# Designing a nanobody against a heavy-metal-associated domain

The target was a heavy-metal-associated domain-containing protein from Microbacteriaceae.

Target sequence: MQTQFTIAGMHCAHCEGRIQREVGAIEGVSEVSSDYRTGIVIVTSAKTVPTVAFAAAVDEAGYDLLDV

Starting nanobody, numbered sequentially along the chain: QVQLVESGGGLVQAGGSLRLSCAASGADASLLIITWFRQAPGKEREFVAAVLLRSGFTTYLPSVKGRFTISRDNAKNTVYLQMSSLKPEDTAVYYCGGARRAAGDSVEDYDYWGQGTQVTVSS

Co-folded model of the target and the binder:
Amino acid sequence: MQTQFTIAGMHCAHCEGRIQREVGAIEGVSEVSSDYRTGIVIVTSAKTVPTVAFAAAVDEAGYDLLDV
Amino acid sequence: QVQLVESGGGLVQAGGSLRLSCAASGADASLLIITWFRQAPGKEREFVAAVLLRSGFTTYLPSVKGRFTISRDNAKNTVYLQMSSLKPEDTAVYYCGGARRAAGDSVEDYDYWGQGTQVTVSS
């Protein structure tokens, strides 16, 4: 299944690795796609991931979750 | 070492309000998230609300959304749960949990726990 959300604070291509690592570490996540220009993150997962888990992973990467 | 202490529980009539506090001491500046859980008799501990301490982002169990508000006071190292429009089904022991890393809605994600505070809502 795919979930899309938007983050703030990711402003360069080099910064995308951190979001991909932290969000990719969530149980059930198989793929993370991000675009620093738009702040859009698309997550492929085997199960529904709770919003708090996305928000916490994004925060640990150094960014802010804007919406889900 | 981080220590969490809950307070503010009590007996209240349905429709009433209470404010719970989760006071953190020790290395609280390193916590990423503080989350309220609750456990009714005979039930599993369930997620209620979380706050990210850096950004202030909050999220809630759907059944309490609009009735409960989680907030933080970083100067006092305290997280609050303002509970309004209380119902008998809100009766539980309320726990605050804390984590230094990304955590979700599962009790296993949290490394630091308070002792719990009882909330009883009478009809």
């Amino acid at each position: 299944m795919q979930t899309q959300f938007t983050i703030a604070g990711m402003h360069c291509a080099h910064c995308e690795g951190r979001i991909q690592r932290e969000v990719g570490a969530i149980e059930g996540v198989s793929e993370v796609s991000s675009d620093y220009r738009t702040g859009i993150v698309i997550v492929t997962s085997a199960k529904t991931v709770p919003t708090v888990a996305f928000a916490a992973a994004v925060d640990e990467a150094g960014y802010d979750l804007l919406d889900v | 070492q981080v220590q969490l202490v809950e307070s503010g529980g009590g007996l209240v009539q349905a429709g009433g309000s209470l404010r719970l506090s989760c006071a953190a001491s020790g290395a609280d500046a390193s916590l990423l998230i503080i989350t309220w859980f609750r456990q009714a008799p005979g039930k599993e501990r369930e997620f209620v609300a979380a706050v990210l301490l850096r950004s202030g982002f909050t999220t809630y169990l759907p059944s309490v959304k609009g009735r409960f508000t989680i907030s933080r006071d970083n100067a006092k190292n305290t997280v609050y749960l303002q509970m309004s429009s209380l119902k008998p089904e809100d009766t539980a022991v309320y726990y605050c949990g804390g984590a230094r890393r990304a955590a979700g809605d599962s009790v296993e994600d949290y490394d630091y726990w308070g002792q719990g505070t009882q909330v009883t809502v009478s009809s």

Nothing was measured in the laboratory: all structures and effects on binding are a model's predictions.

## Trial 1

Mutating the binder's CDR3, A to V at position 102 and A to W at position 103, gave a predicted loss. Binder A102 had rested against target A56 and A57 and hydrogen-bonded to E60 through its backbone, while binder A103 only grazed the surface. The variant could not be placed reliably, leaving the cause open. The start remained the running best.

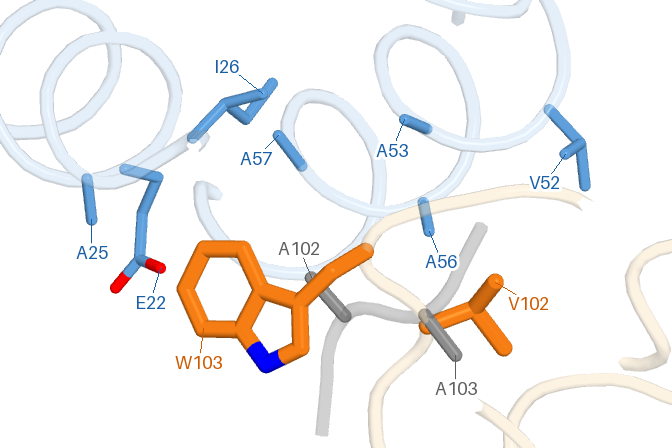
A to V at position 102 and A to W at position 103, with old side chains gray, new ones orange, and target residues including A25, I26 and A56 blue. In every panel, a dashed line is a polar contact in that particular model; the text follows the consensus of the predictions, so the two can differ.

## Trial 2

S to F at position 55, in CDR2, was predicted to be very harmful. Serine had lain at the edge of target D59 and D64. No dependable pose emerged, but a bulky, nonpolar ring may suit that acidic patch poorly.

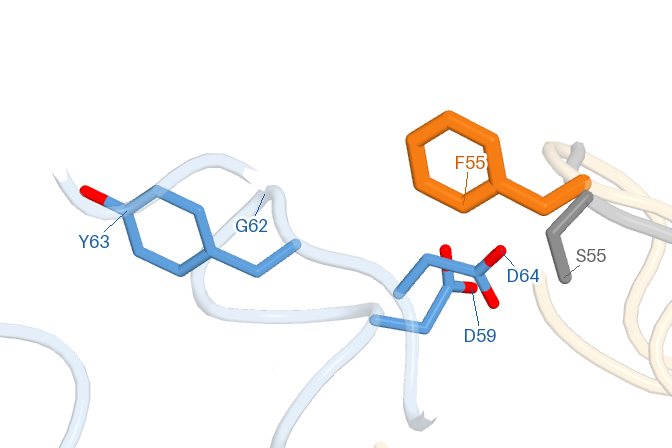
S to F at position 55, beside target D59 and D64.

## Trial 3

F to L at position 57 with R to I at position 101 was computed to be strongly unfavorable. Binder F57 had covered target A55 and L65, whereas binder R101 only brushed target E60. Losing the ring's hydrophobic contact may have mattered, though the new pose was uncertain.

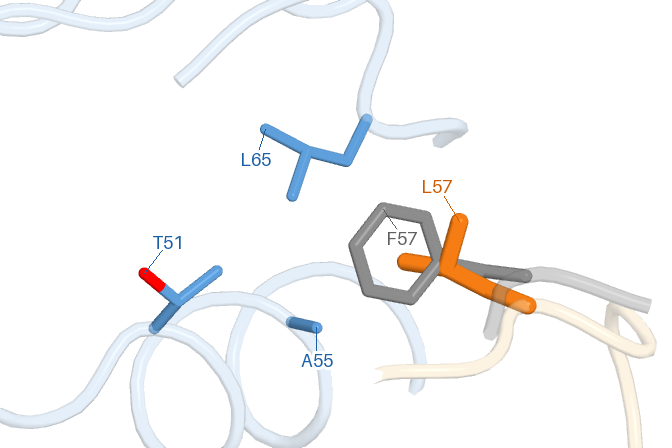
F to L at position 57, near target T51, A55 and L65.

## Trial 4

A large predicted loss followed R to Y at position 54 and A to S at position 102. Binder R54 had formed salt bridges with target D59 and D64 and a hydrogen bond to the Y63 backbone. Neutral tyrosine cannot replace those bridges, which may partly explain why no convincing complex emerged.

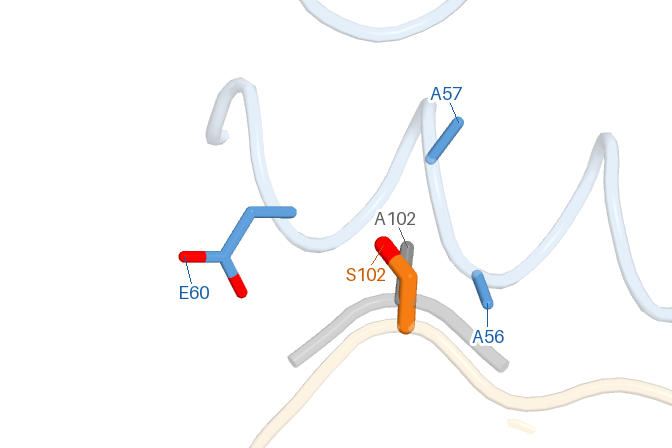
A to S at position 102, near target A56, A57 and E60.

## Trial 5

L to N at position 52 and F to R at position 57 were together predicted to be very harmful. Binder L52 had lain against target A55, A56 and D59, sharing A55 with the binder's F57. Polar replacements probably matched this largely nonpolar patch badly, although their placement was unresolved.

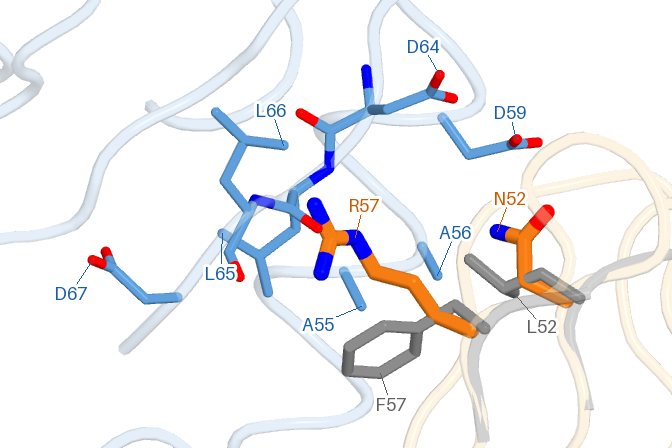
L to N at position 52 and F to R at position 57, overlaid on the earlier pose near target A55, D59 and L65.

## Trial 6

L to V at position 32, in CDR1, with A to G at position 103 was computed to be unfavorable. Leucine had reached target A56 and E60; the shorter valine merely skimmed D59. Glycine kept alanine's faint contacts, but neighboring binder A102 lost its hold on target A57 and E60, suggesting a looser fit along the helix.

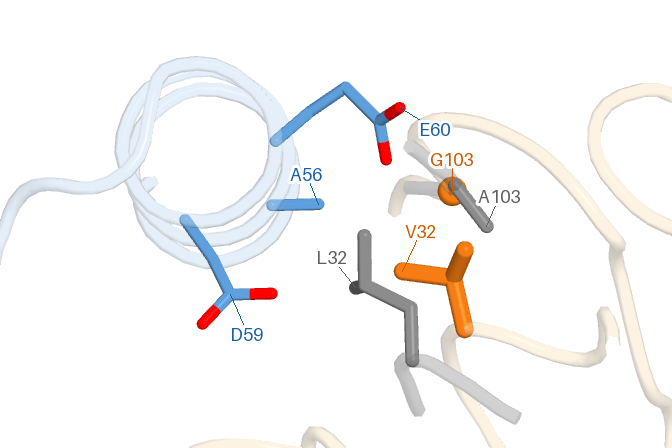
L to V at position 32 and A to G at position 103, with target A56, D59 and E60.

## Trial 7

Combining L to R at position 52 with T to D at position 59 produced a large predicted loss. Binder T59 had touched target V52, so both mutations put charges beside nonpolar parts of the helix. Burying charge is costly, a plausible explanation in the absence of a trustworthy pose.

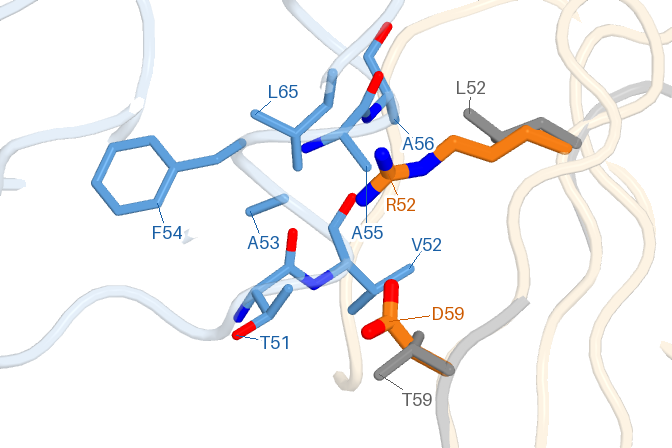
L to R at position 52 and T to D at position 59, overlaid on the earlier pose near target V52, A55 and A56.

## Trial 8

L to D at position 32 with A to R at position 50 was predicted to be severely harmful. The binding geometry was unclear. Aspartate may have been repelled by target D59 and E60, and arginine may have crowded target V52, which alanine had only just reached.

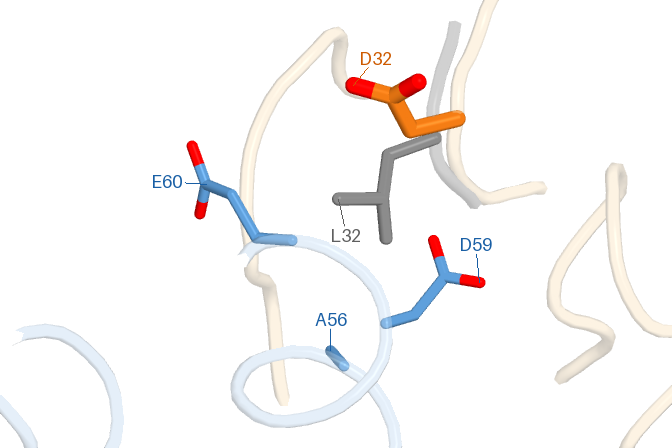
L to D at position 32, overlaid on the earlier pose near target A56, D59 and E60.

## Trial 9

L to Q at position 32 with A to W at position 103 gave a large predicted gain, and both entered the running best. Glutamine kept leucine's contact with target A56 and added hydrogen bonds to that residue's backbone and to D59. Its neutral amide can donate such bonds without repelling acids. Tryptophan reached a new hydrophobic patch, target A25 and I26.

Binder R101 also gained a salt bridge with target E22 and settled against E60, while binder L52 and A102 gave up packing on target alanines. Since the same tryptophan appeared in trial 1, its value probably depended on its neighbors.

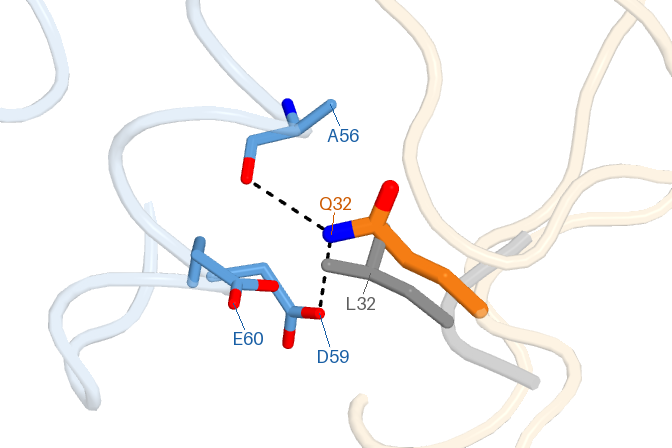
L to Q at position 32, beside target A56, D59 and E60.

## Trial 10

W to R at position 103 was computed to be unfavorable against the new running best. Arginine left target A25 and I26 and scarcely met A53, and binder T59 lost contact with target V52. This single mutation suggested that the tryptophan's broad nonpolar face was useful.

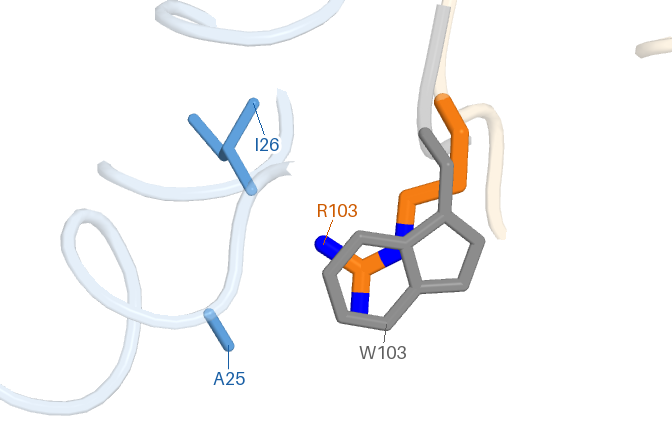
W to R at position 103, with target A25 and I26.

## Trial 11

R to K at position 101 and G to S at position 104 brought a large predicted loss. Arginine had paired with target E22 and leaned on A57 and E60; glycine had lightly touched P50, V52 and A53. Lysine's smaller charged group or a stiffer loop could be responsible, but there was no reliable structure to consult.

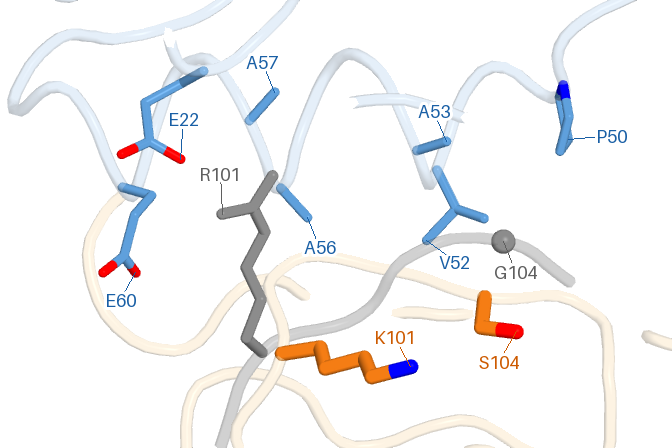
R to K at position 101 and G to S at position 104, overlaid on the earlier pose near target E22, P50 and E60.

## Trial 12

S to N at position 55 with R to K at position 101 was predicted to be very harmful. Asparagine added a hydrogen bond to target D64, and lysine kept the E22 salt bridge. Lysine did lose target A57, and binder F47 lost target V52, but these changes hardly explain so large an effect.

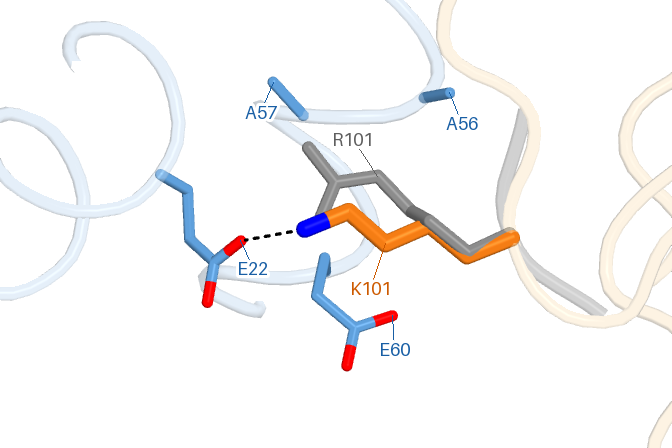
R to K at position 101, near target E22, A57 and E60.

## Trial 13

L to V at position 52 was predicted to be helpful and was carried forward. Valine preserved the contacts with target A55 and D59, while binder T59 gained one with target T51. A smaller side chain that stayed nonpolar may have let CDR2 sit closer.

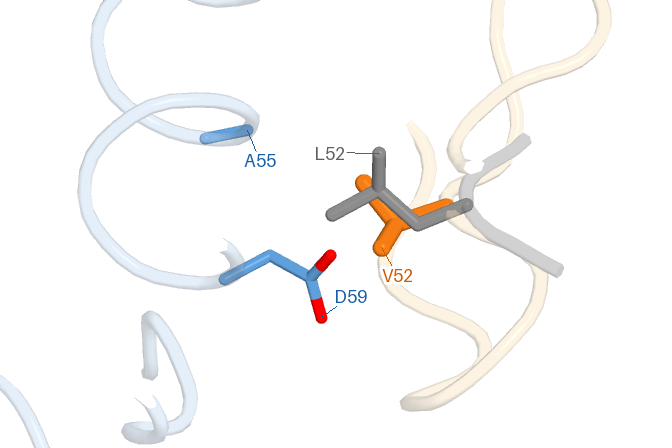
L to V at position 52, beside target A55 and D59.

## Trial 14

Q to K at position 32 with W to R at position 103 gave a predicted loss. Lysine traded glutamine's hydrogen bonds to target A56 and D59 for a salt bridge with E60, and arginine again missed A25 and I26. One new charge pair apparently could not repay both losses.

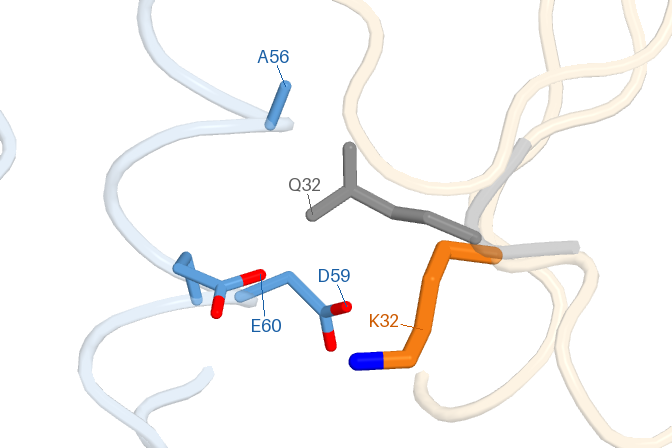
Q to K at position 32, near target A56, D59 and E60.

## Trial 15

Q to F at position 32 and A to H at position 102 were computed to be highly unfavorable together. Phenylalanine cannot supply glutamine's hydrogen bonds, and histidine may have been too bulky where alanine had grazed target A53 and A56. The pose was too uncertain to check either idea.

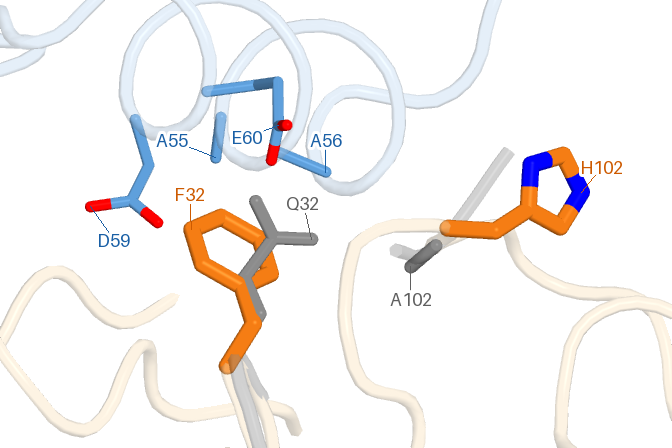
Q to F at position 32 and A to H at position 102, overlaid on the earlier pose near target A56, D59 and E60.

## Trial 16

R to M at position 54 with A to L at position 102 led to a large predicted loss. As in trial 4, the charge facing target D59 and D64 was removed and no clear binding mode remained. Both trials also altered binder position 102, so neither isolated the arginine.

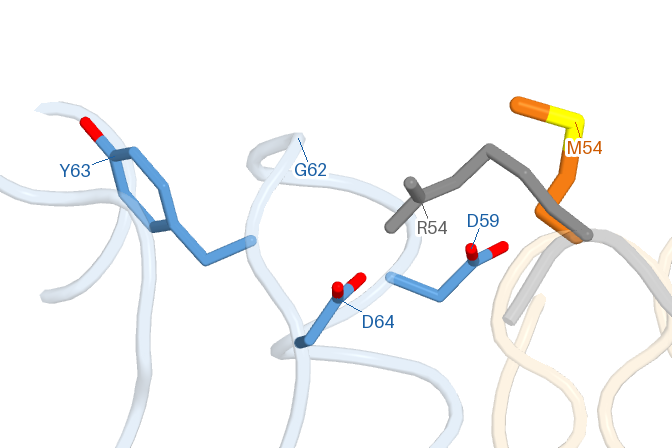
R to M at position 54, overlaid on the earlier pose near target D59, Y63 and D64.

## Trial 17

I to D at position 33 with R to N at position 101 was predicted to be strongly harmful. Isoleucine had made a hydrophobic contact with target V52, and arginine a salt bridge with E22. The variant lacked a credible pose, perhaps because neither replacement offers the same chemistry.

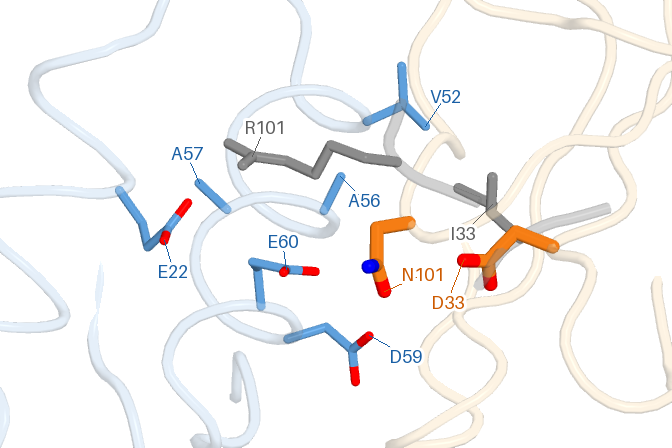
I to D at position 33 and R to N at position 101, overlaid on the earlier pose near target E22, V52 and E60.

## Trial 18

A to V at position 102 with S to E at position 106 was computed to be favorable, and both mutations were kept. Valine grazed target V52 and A56 where alanine had grazed A53 and A56. Binder position 106 made no lasting target contact before or after, and the binder's V52 lost target A55. The contacts do not explain this gain.

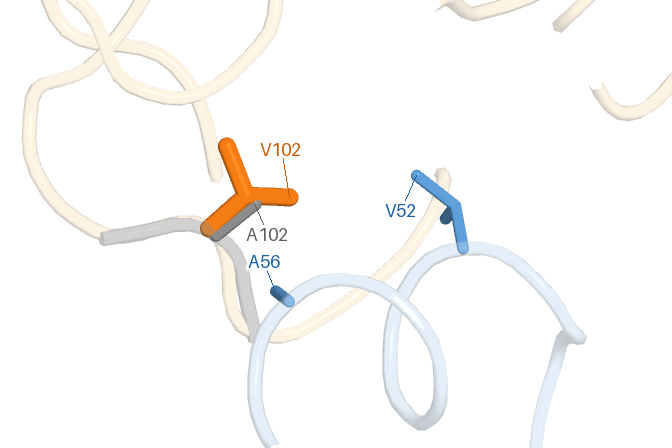
A to V at position 102, near target V52 and A56.

## The best design and what the target wants

Trial 18 gave the overall best design, with a large predicted gain over the start. It carried the new residues Q32, V52, V102, W103 and E106.

Final sequence: QVQLVESGGGLVQAGGSLRLSCAASGADASLQIITWFRQAPGKEREFVAAVVLRSGFTTYLPSVKGRFTISRDNAKNTVYLQMSSLKPEDTAVYYCGGARRVWGDEVEDYDYWGQGTQVTVSS

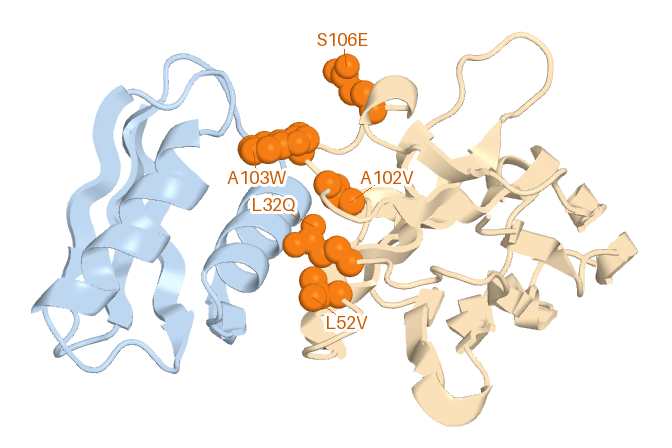
The final complex, with the target pale blue, the binder pale orange, and side chains that differ from the start as orange spheres.

The predictions favor meeting the target's acids with arginines and hydrogen-bond donors: binder R54 for target D59 and D64, binder R101 for target E22, and binder Q32 for target D59 and the A56 backbone.

They also favor covering its nonpolar surfaces. Binder I33, F47 and T59 gathered around target V52, binder F57 covered target T51, A55 and L65, and binder W103 reached target A25 and I26. Binder D105 rested on target P50, and compact valines suited binder positions 52 and 102.

The predictions argue against phenylalanine at binder position 55 and arginine at 103. Less firmly, because the mutations came in pairs, they discourage replacing binder R54 or R101 (the latter even with lysine), placing a charge at 32, or putting strongly polar side chains at 33, 50, 52, 57 or 59.